# Designing a minibinder for a Gordonia PH domain-containing protein

How can a small helical protein cover a surface that mixes greasy side chains with polar and charged ones? It must bury the former without stranding the latter. That is the problem posed by this mostly helical site on a PH domain-containing protein from Gordonia. All structures and outcomes here are a model's predictions, not measurements.

Target sequence: MGNYSDLDRQEWIRGLSVHLADRADDAPWMTAVRIGDQSVTYGDLVDSLHGYRRVVDSHYMSVESAITAAVLHNIPSLAEMSPRDLARSMQEIVQWLGRDLGPIRSTLRSVV

Starting binder: PSEEMIKKMNEFKDKASKVINVLNEKIKKLKYGGLTQEEKDKELEEAEKIVKKEKKKLEKFAKKHNLSKELLTTYLAPILALLVMIYNLVEN

Here is the predicted structure of the unmutated complex.
Amino acid sequence: MGNYSDLDRQEWIRGLSVHLADRADDAPWMTAVRIGDQSVTYGDLVDSLHGYRRVVDSHYMSVESAITAAVLHNIPSLAEMSPRDLARSMQEIVQWLGRDLGPIRSTLRSVV
Amino acid sequence: PSEEMIKKMNEFKDKASKVINVLNEKIKKLKYGGLTQEEKDKELEEAEKIVKKEKKKLEKFAKKHNLSKELLTTYLAPILALLVMIYNLVEN
């Protein structure tokens, strides 16, 4: 857990969504996430993300929620986890997906 | 798909959308409501109970009416995603 606000995290998540789209354009068949015997490619993940983005716009879901829903859509075993275990797993998955973006930057105030 | 199946699919979507709306209202409260940590913990506890209860109801409804696993997944995924968001807002 880094020293960052929810706003910092959401900005990082927006960068992640752009990064995923770029990966899907470059190598849609490459595995983005693997959990046990289940996996999802960048192409399929981003297709699902775009589908949930349309739902998000009409139902006010965040970009982070849309990415999470896209992963759950494509790796259904995750839906059988307890809510706490799922939240922990999703934090790890999101960090994995964004491993090339660098750490979430803290927007430290000048007086801190 | 038959007209009866389409009707049940729409009933399912409506039920799921109501849960999504409840969870989105909780997220707004957690982000902007100035809640204490104790109040945030209660919101999460309530959200977990709602999702556990409503997930079972949606699964039972889908099984009873032979709705596809794809439809079930399409609407359970956002519900669980919102619960993850709530967890992150309370624990961080």

The 92-residue binder meets the site mainly through helix 3, helped by helix 1. Each candidate mutates the reference, the best design so far, and is compared with it. Mutations carry forward only where stated. Residues are the binder's unless marked as the target's.

## 1. What do T74D and L80I do in helix 3?

Result: The pair is computed to be unfavorable. D74 loses threonine's backbone hydrogen bond to target Y52, while position 80 shifts from target A79 to L72. Aspartate and isoleucine both suit helices less well than leucine-like side chains, but either could be responsible.

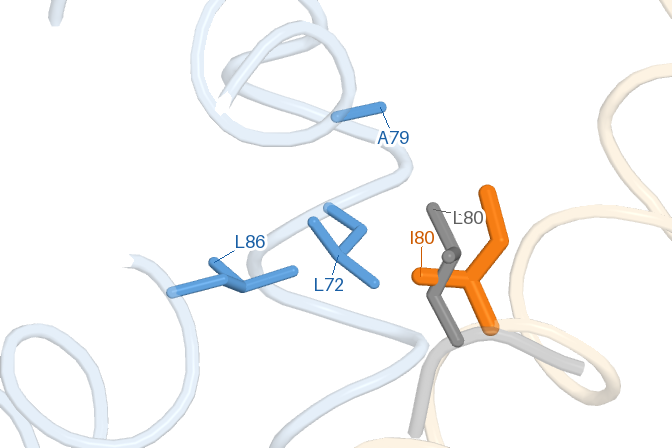
L80I near target L72, A79 and L86, with the old side chain gray, the new orange and target residues blue. Dashes in these pictures mark polar contacts in a single prediction; the text follows the consensus of the predictions, so the two can differ.

## 2. How does A81T fare in helix 3?

Result: It is far less likely to bind, by the model. Alanine nestles against target S65, T68 and A69. Threonine keeps the first two and hydrogen-bonds to the backbone of target A69, but branching so near its own backbone probably crowds this spot.

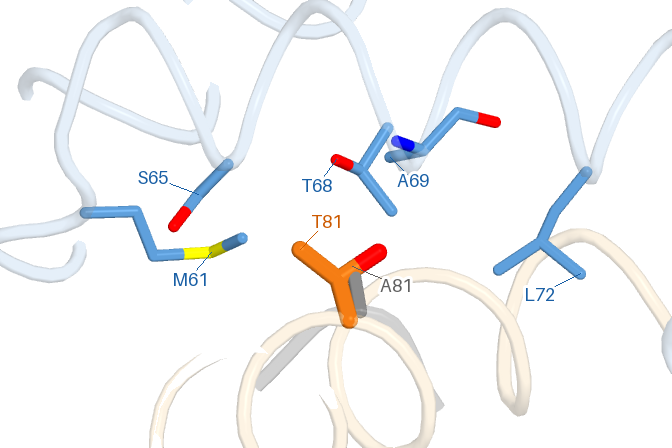
A81T among target S65, T68 and A69.

## 3. What about E70L, L82F and L89I in helix 3?

Result: The set is predicted to be neutral. L70 gives up a hydrogen bond to target H73, F82 rests on target M61 as leucine does, and position 89 still has no lasting contact. That hydrogen bond may be dispensable.

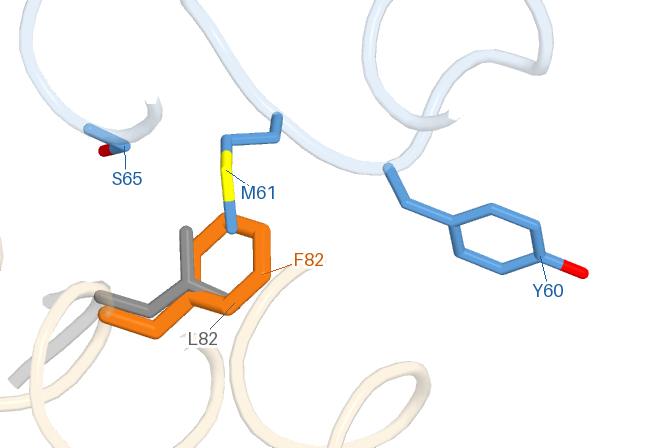
L82F beside target Y60, M61 and S65.

## 4. How do P78W, A81Q and Y87V affect helix 3?

Result: The calculation shows no clear change. W78 leaves target Y52 for V56 and H59, keeping M61. V87 retains packing but loses a hydrogen bond to target R84. Q81 keeps alanine's contacts and hydrogen-bonds to target S65, suggesting that shape matters more than size there.

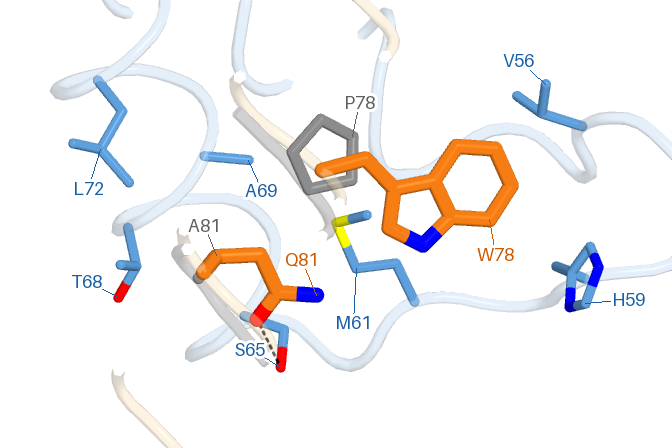
A81Q and P78W near target V56, H59, M61 and S65.

## 5. What follows from M9E, I50V and N88P, one in each helix?

Result: A predicted gain, and this becomes the reference. Positions 9 and 50 make no lasting target contact, and P88 loses asparagine's hydrogen bond to target Q91. Elsewhere, K31 forms a salt bridge with target D6 and L80 reaches target L72. A subtly shifted pose may help, though no one mutation can be credited.

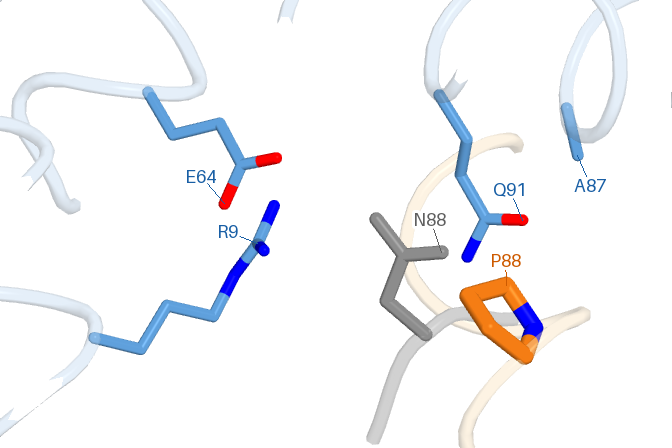
N88P near target E64, A87 and Q91.

## 6. What about Y32L in helix 1, with T73S and L83M in helix 3?

Result: The calculation disfavors them. Position 32 loses its faint contact with target D6, position 73 its faint contact with target H73, and M83 only grazes target P83, where leucine packs. Small losses may add up.

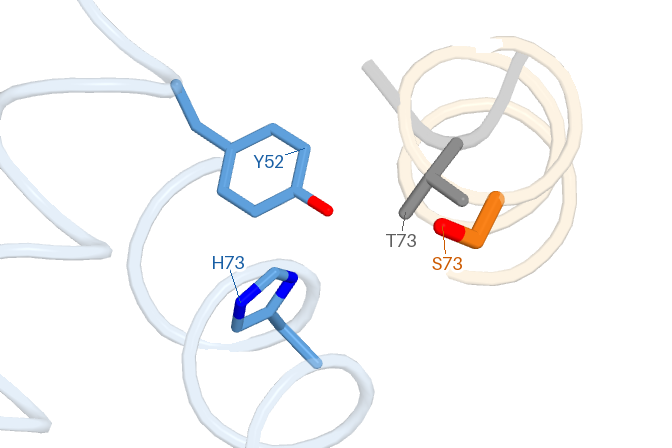
T73S beside target Y52 and H73.

## 7. What do I20V in helix 1 and L83Y and V84K in helix 3 do?

Result: They are predicted to be strongly deleterious. V20 loses target H59 and M61, while Y83 keeps target P83. Lysine replaces a valine packed against target L86, A87 and M90. It pairs with target E64 but nears the like-charged target R9, and the bridge from K31 disappears. Charge in this greasy patch is a likely culprit.

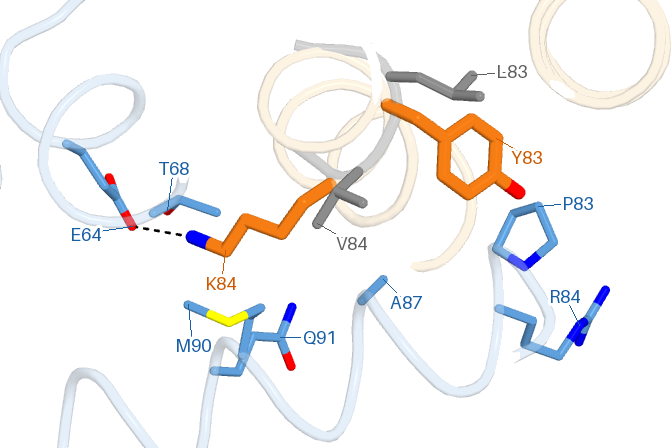
V84K and L83Y near target E64, P83, A87 and M90.

## 8. How do T74A and P88N fare in helix 3?

Result: A large predicted loss. N88 regains its hydrogen bond to target Q91, and A74, like threonine, only brushes target Y52. However, K31 loses target D6 and P78 loses target A69. The restored bond evidently cannot compensate.

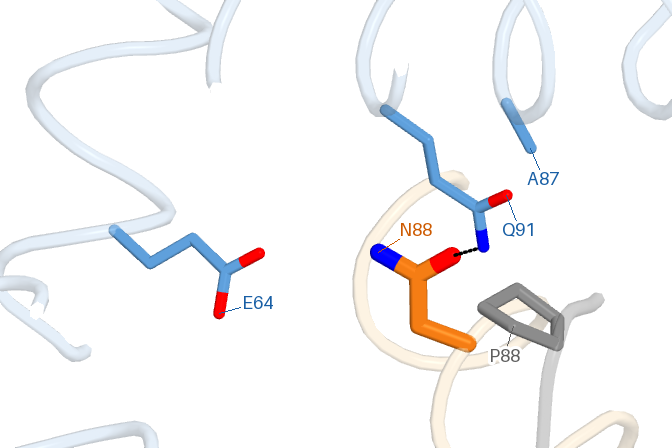
P88N near target E64, A87 and Q91.

## 9. What about K31M in helix 1, with Y87I and E91M in helix 3?

Result: These are computed to be unfavorable. I87 keeps tyrosine's contacts, but the uncharged methionines give up salt bridges from K31 to target D6 and E91 to target R84. A new bridge from E48 to target R84 apparently falls short.

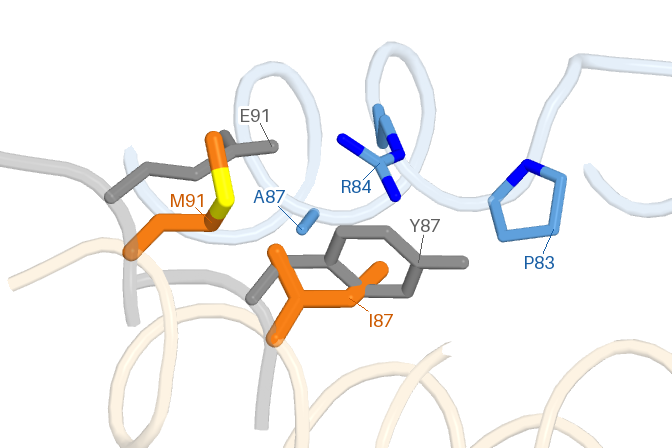
Y87I and E91M beside target P83, R84 and A87.

## 10. What comes of N21Q in helix 1, with P78S and P88A in helix 3?

Result: The candidate is less likely to bind, by the model. Q21 and A88 lose marginal contacts with target H59 and Q91, respectively. Proline 78 packs against target Y52 and A69, whereas small, polar serine merely skims them, plausibly leaving this patch underfilled.

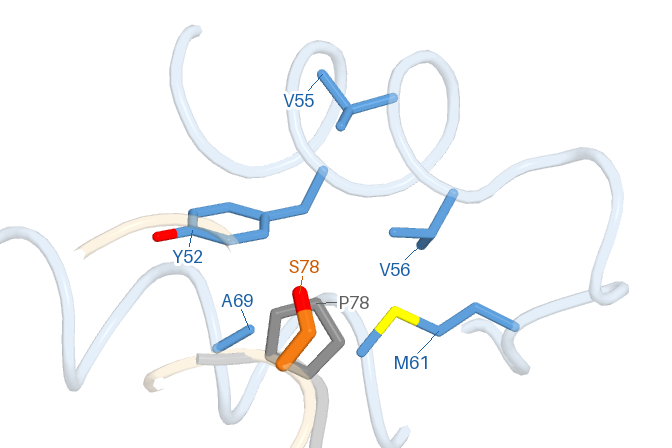
P78S near target Y52, V56, M61 and A69.

## 11. What do L83V and P88Q do in helix 3?

Result: They are disfavored by the calculation. V83 still meets target P83, and Q88 adds only glancing contacts with target R9 and E64. The cost may lie elsewhere, as K31, P78 and L80 lose packing on target D6, A69 and L72, respectively.

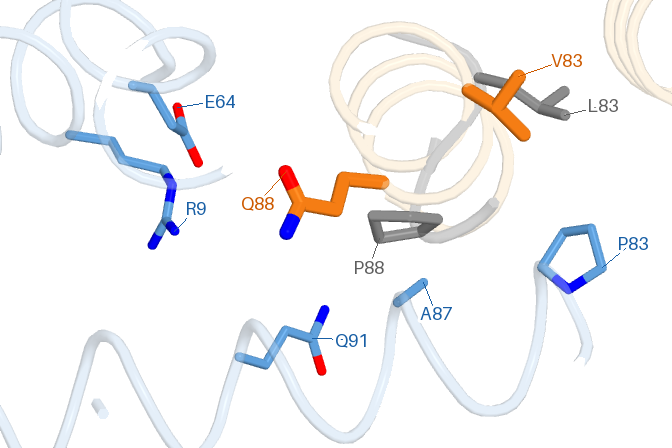
P88Q and L83V near target R9, E64, P83 and Q91.

## 12. How does P78V fare in helix 3?

Result: It is predicted to be beneficial and becomes the reference. Valine keeps target Y52 and exchanges target A69 for M61, while T74 settles against target Y52. It probably fits this hydrophobic patch well, and it restores the backbone NH that proline denies the helix.

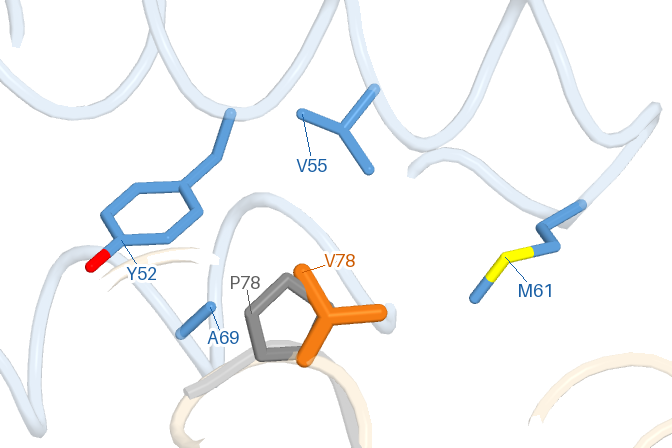
P78V among target Y52, V55, M61 and A69.

## 13. What does S17K do in helix 1?

Result: It is predicted to be neutral. Serine hydrogen-bonds to target H59, whereas lysine lies against it. The two interactions seem interchangeable.

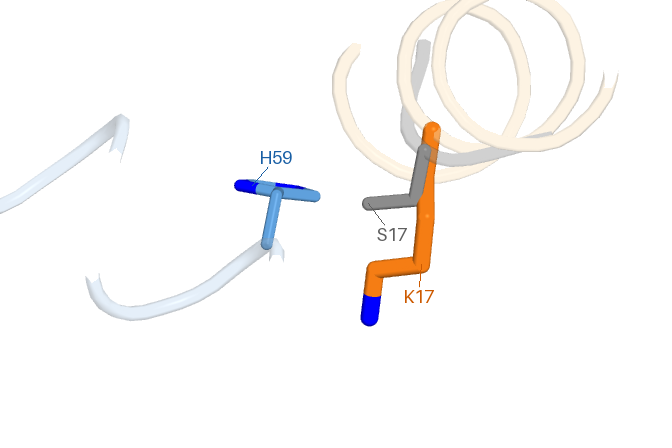
S17K beside target H59.

## 14. What about Y32H in helix 1, with Y75I and V84D in helix 3?

Result: The set is computed to be highly unfavorable. The model cannot place the binder reliably, so new contacts are unknown. In the reference, Y32 hydrogen-bonds to target D6, Y75 covers target V55, and V84 fits against target L86, A87 and M90. Burying aspartate there is a plausible cause, though not an isolated one.

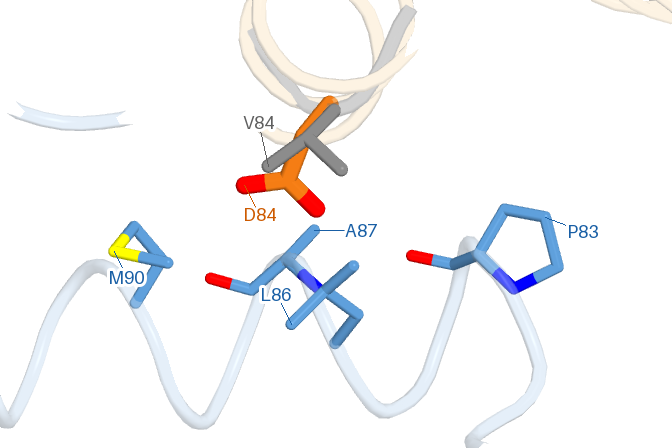
V84D laid onto the reference pose, near target L86, A87 and M90.

## 15. How do A77N and L82A affect helix 3?

Result: The calculation favors them, and both carry forward. N77 keeps alanine's packing on target Y52, adds a hydrogen bond to it, and reaches target A69 and L72. A82 largely releases target M61, while Y75 gains target H59 and V84 gains target T68. The amide seems to suit this partly polar spot, but the shorter A82 may also help.

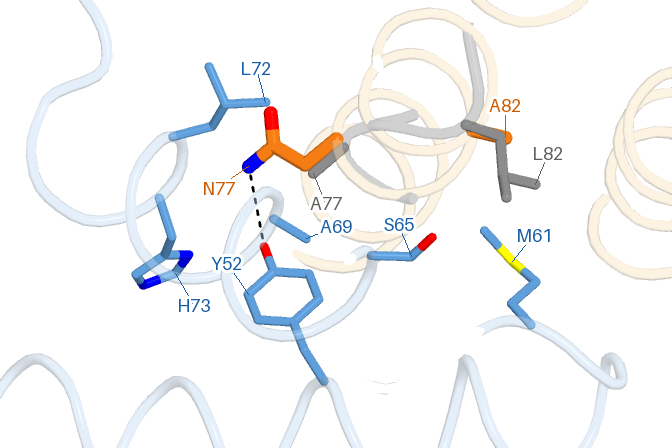
A77N and L82A near target Y52, M61, A69 and L72.

## 16. What does E91R do at the end of helix 3?

Result: It is computed to make little difference. Reversing the charge removes the salt bridge to target R84 and leaves no lasting contact, so that bridge probably contributes little.

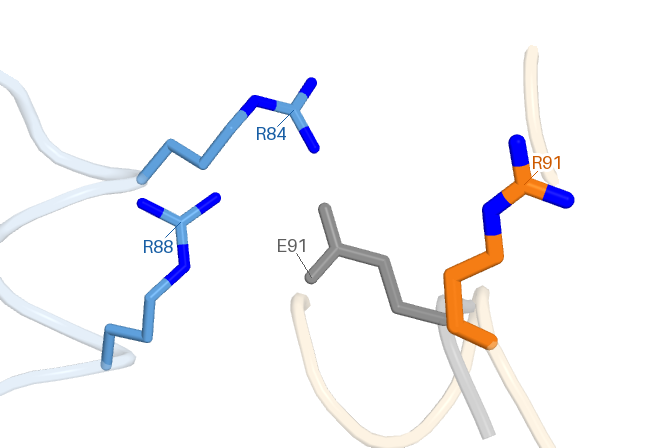
E91R near target R84 and R88.

## 17. What about Y87F and P88R in helix 3?

Result: The pair is predicted to be neutral. F87 keeps tyrosine's packing on target P83, R84 and A87 without the hydroxyl. R88 reaches further than proline, bridging to target E64 but lying against target R9, so attraction and repulsion may cancel.

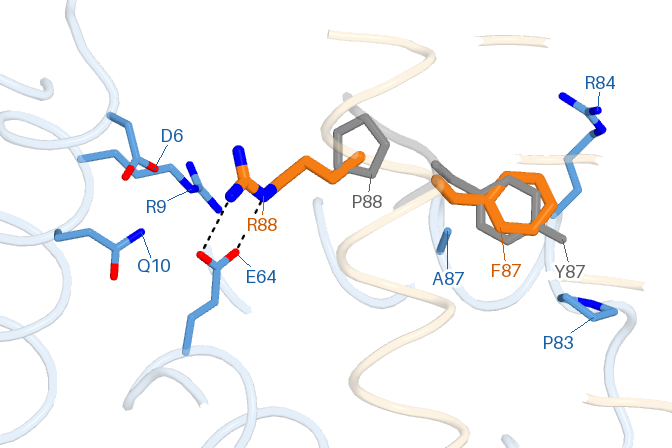
Y87F and P88R near target R9, E64, P83 and R84.

## 18. How do Y32F in helix 1 and Y75A and L83Y in helix 3 fare?

Result: Binding is about equally likely, by the model. F32 loses the hydrogen bond to target D6, A75 loses target V55 and H59, and Y83 keeps target P83. New packing by L44 and E48 around target P83 and R84 may compensate.

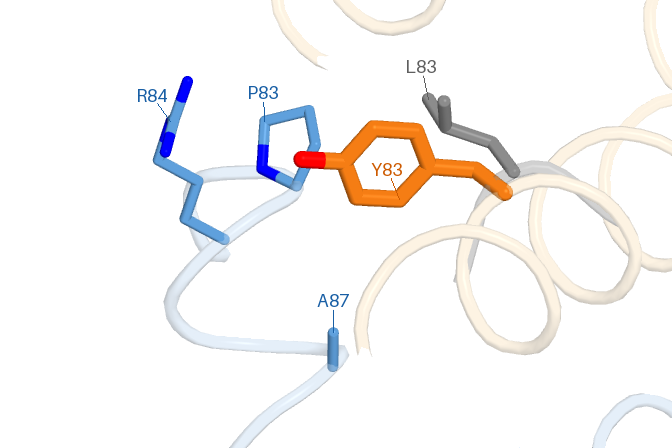
L83Y beside target P83, R84 and A87.

## 19. What do I20V in helix 1 and L80S in helix 3 do?

Result: There is no clear predicted gain or loss. V20 keeps target H59 and M61 this time. S80 gives up leucine's packing on target L72, A79 and L86, and the contacts do not explain why that is tolerated.

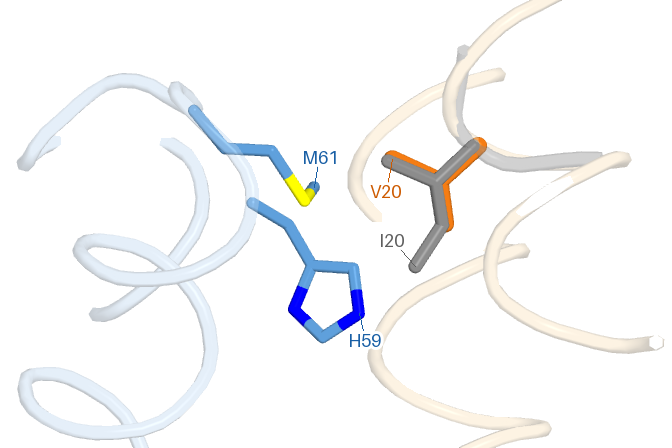
I20V beside target H59 and M61.

## Which design comes out best?

Candidate 15, carrying M9E, I50V, A77N, P78V, L82A and N88P, is far more likely to bind than the start, by the model, and its predicted interface is confident.

Final binder: PSEEMIKKENEFKDKASKVINVLNEKIKKLKYGGLTQEEKDKELEEAEKVVKKEKKKLEKFAKKHNLSKELLTTYLNVILAALVMIYPLVEN

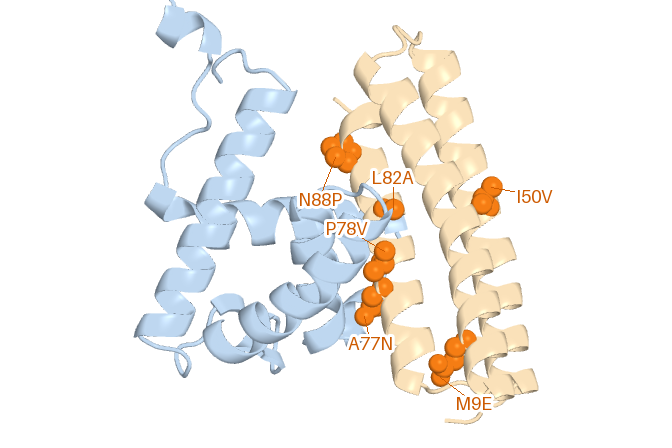
The final complex, with the target pale blue, the binder pale orange and mutated side chains as orange spheres.

## What does this target want from a binder?

The predictions favor a closely fitted helix 3. Valine at 78 suits target Y52, V55 and M61, and alanine at 81 suits target S65, T68 and A69. Valine at 84 fills the patch at target L86, A87 and M90. Asparagine at 77, introduced with alanine at 82, bonds to target Y52, while an aromatic at 87 covers target P83 and R84.

Helix 1 adds I20 against target H59 and M61, and K31 paired with target D6. That pairing appears with the mutations that include P88, which is worth keeping although arginine there is tolerated alongside F87. Positions 17 and 91 look permissive.

The predictions argue against threonine at 81 and, from combined mutations only, against charge at 84, serine at 78 and a return to asparagine at 88. An added hydrogen bond does not guarantee a predicted gain.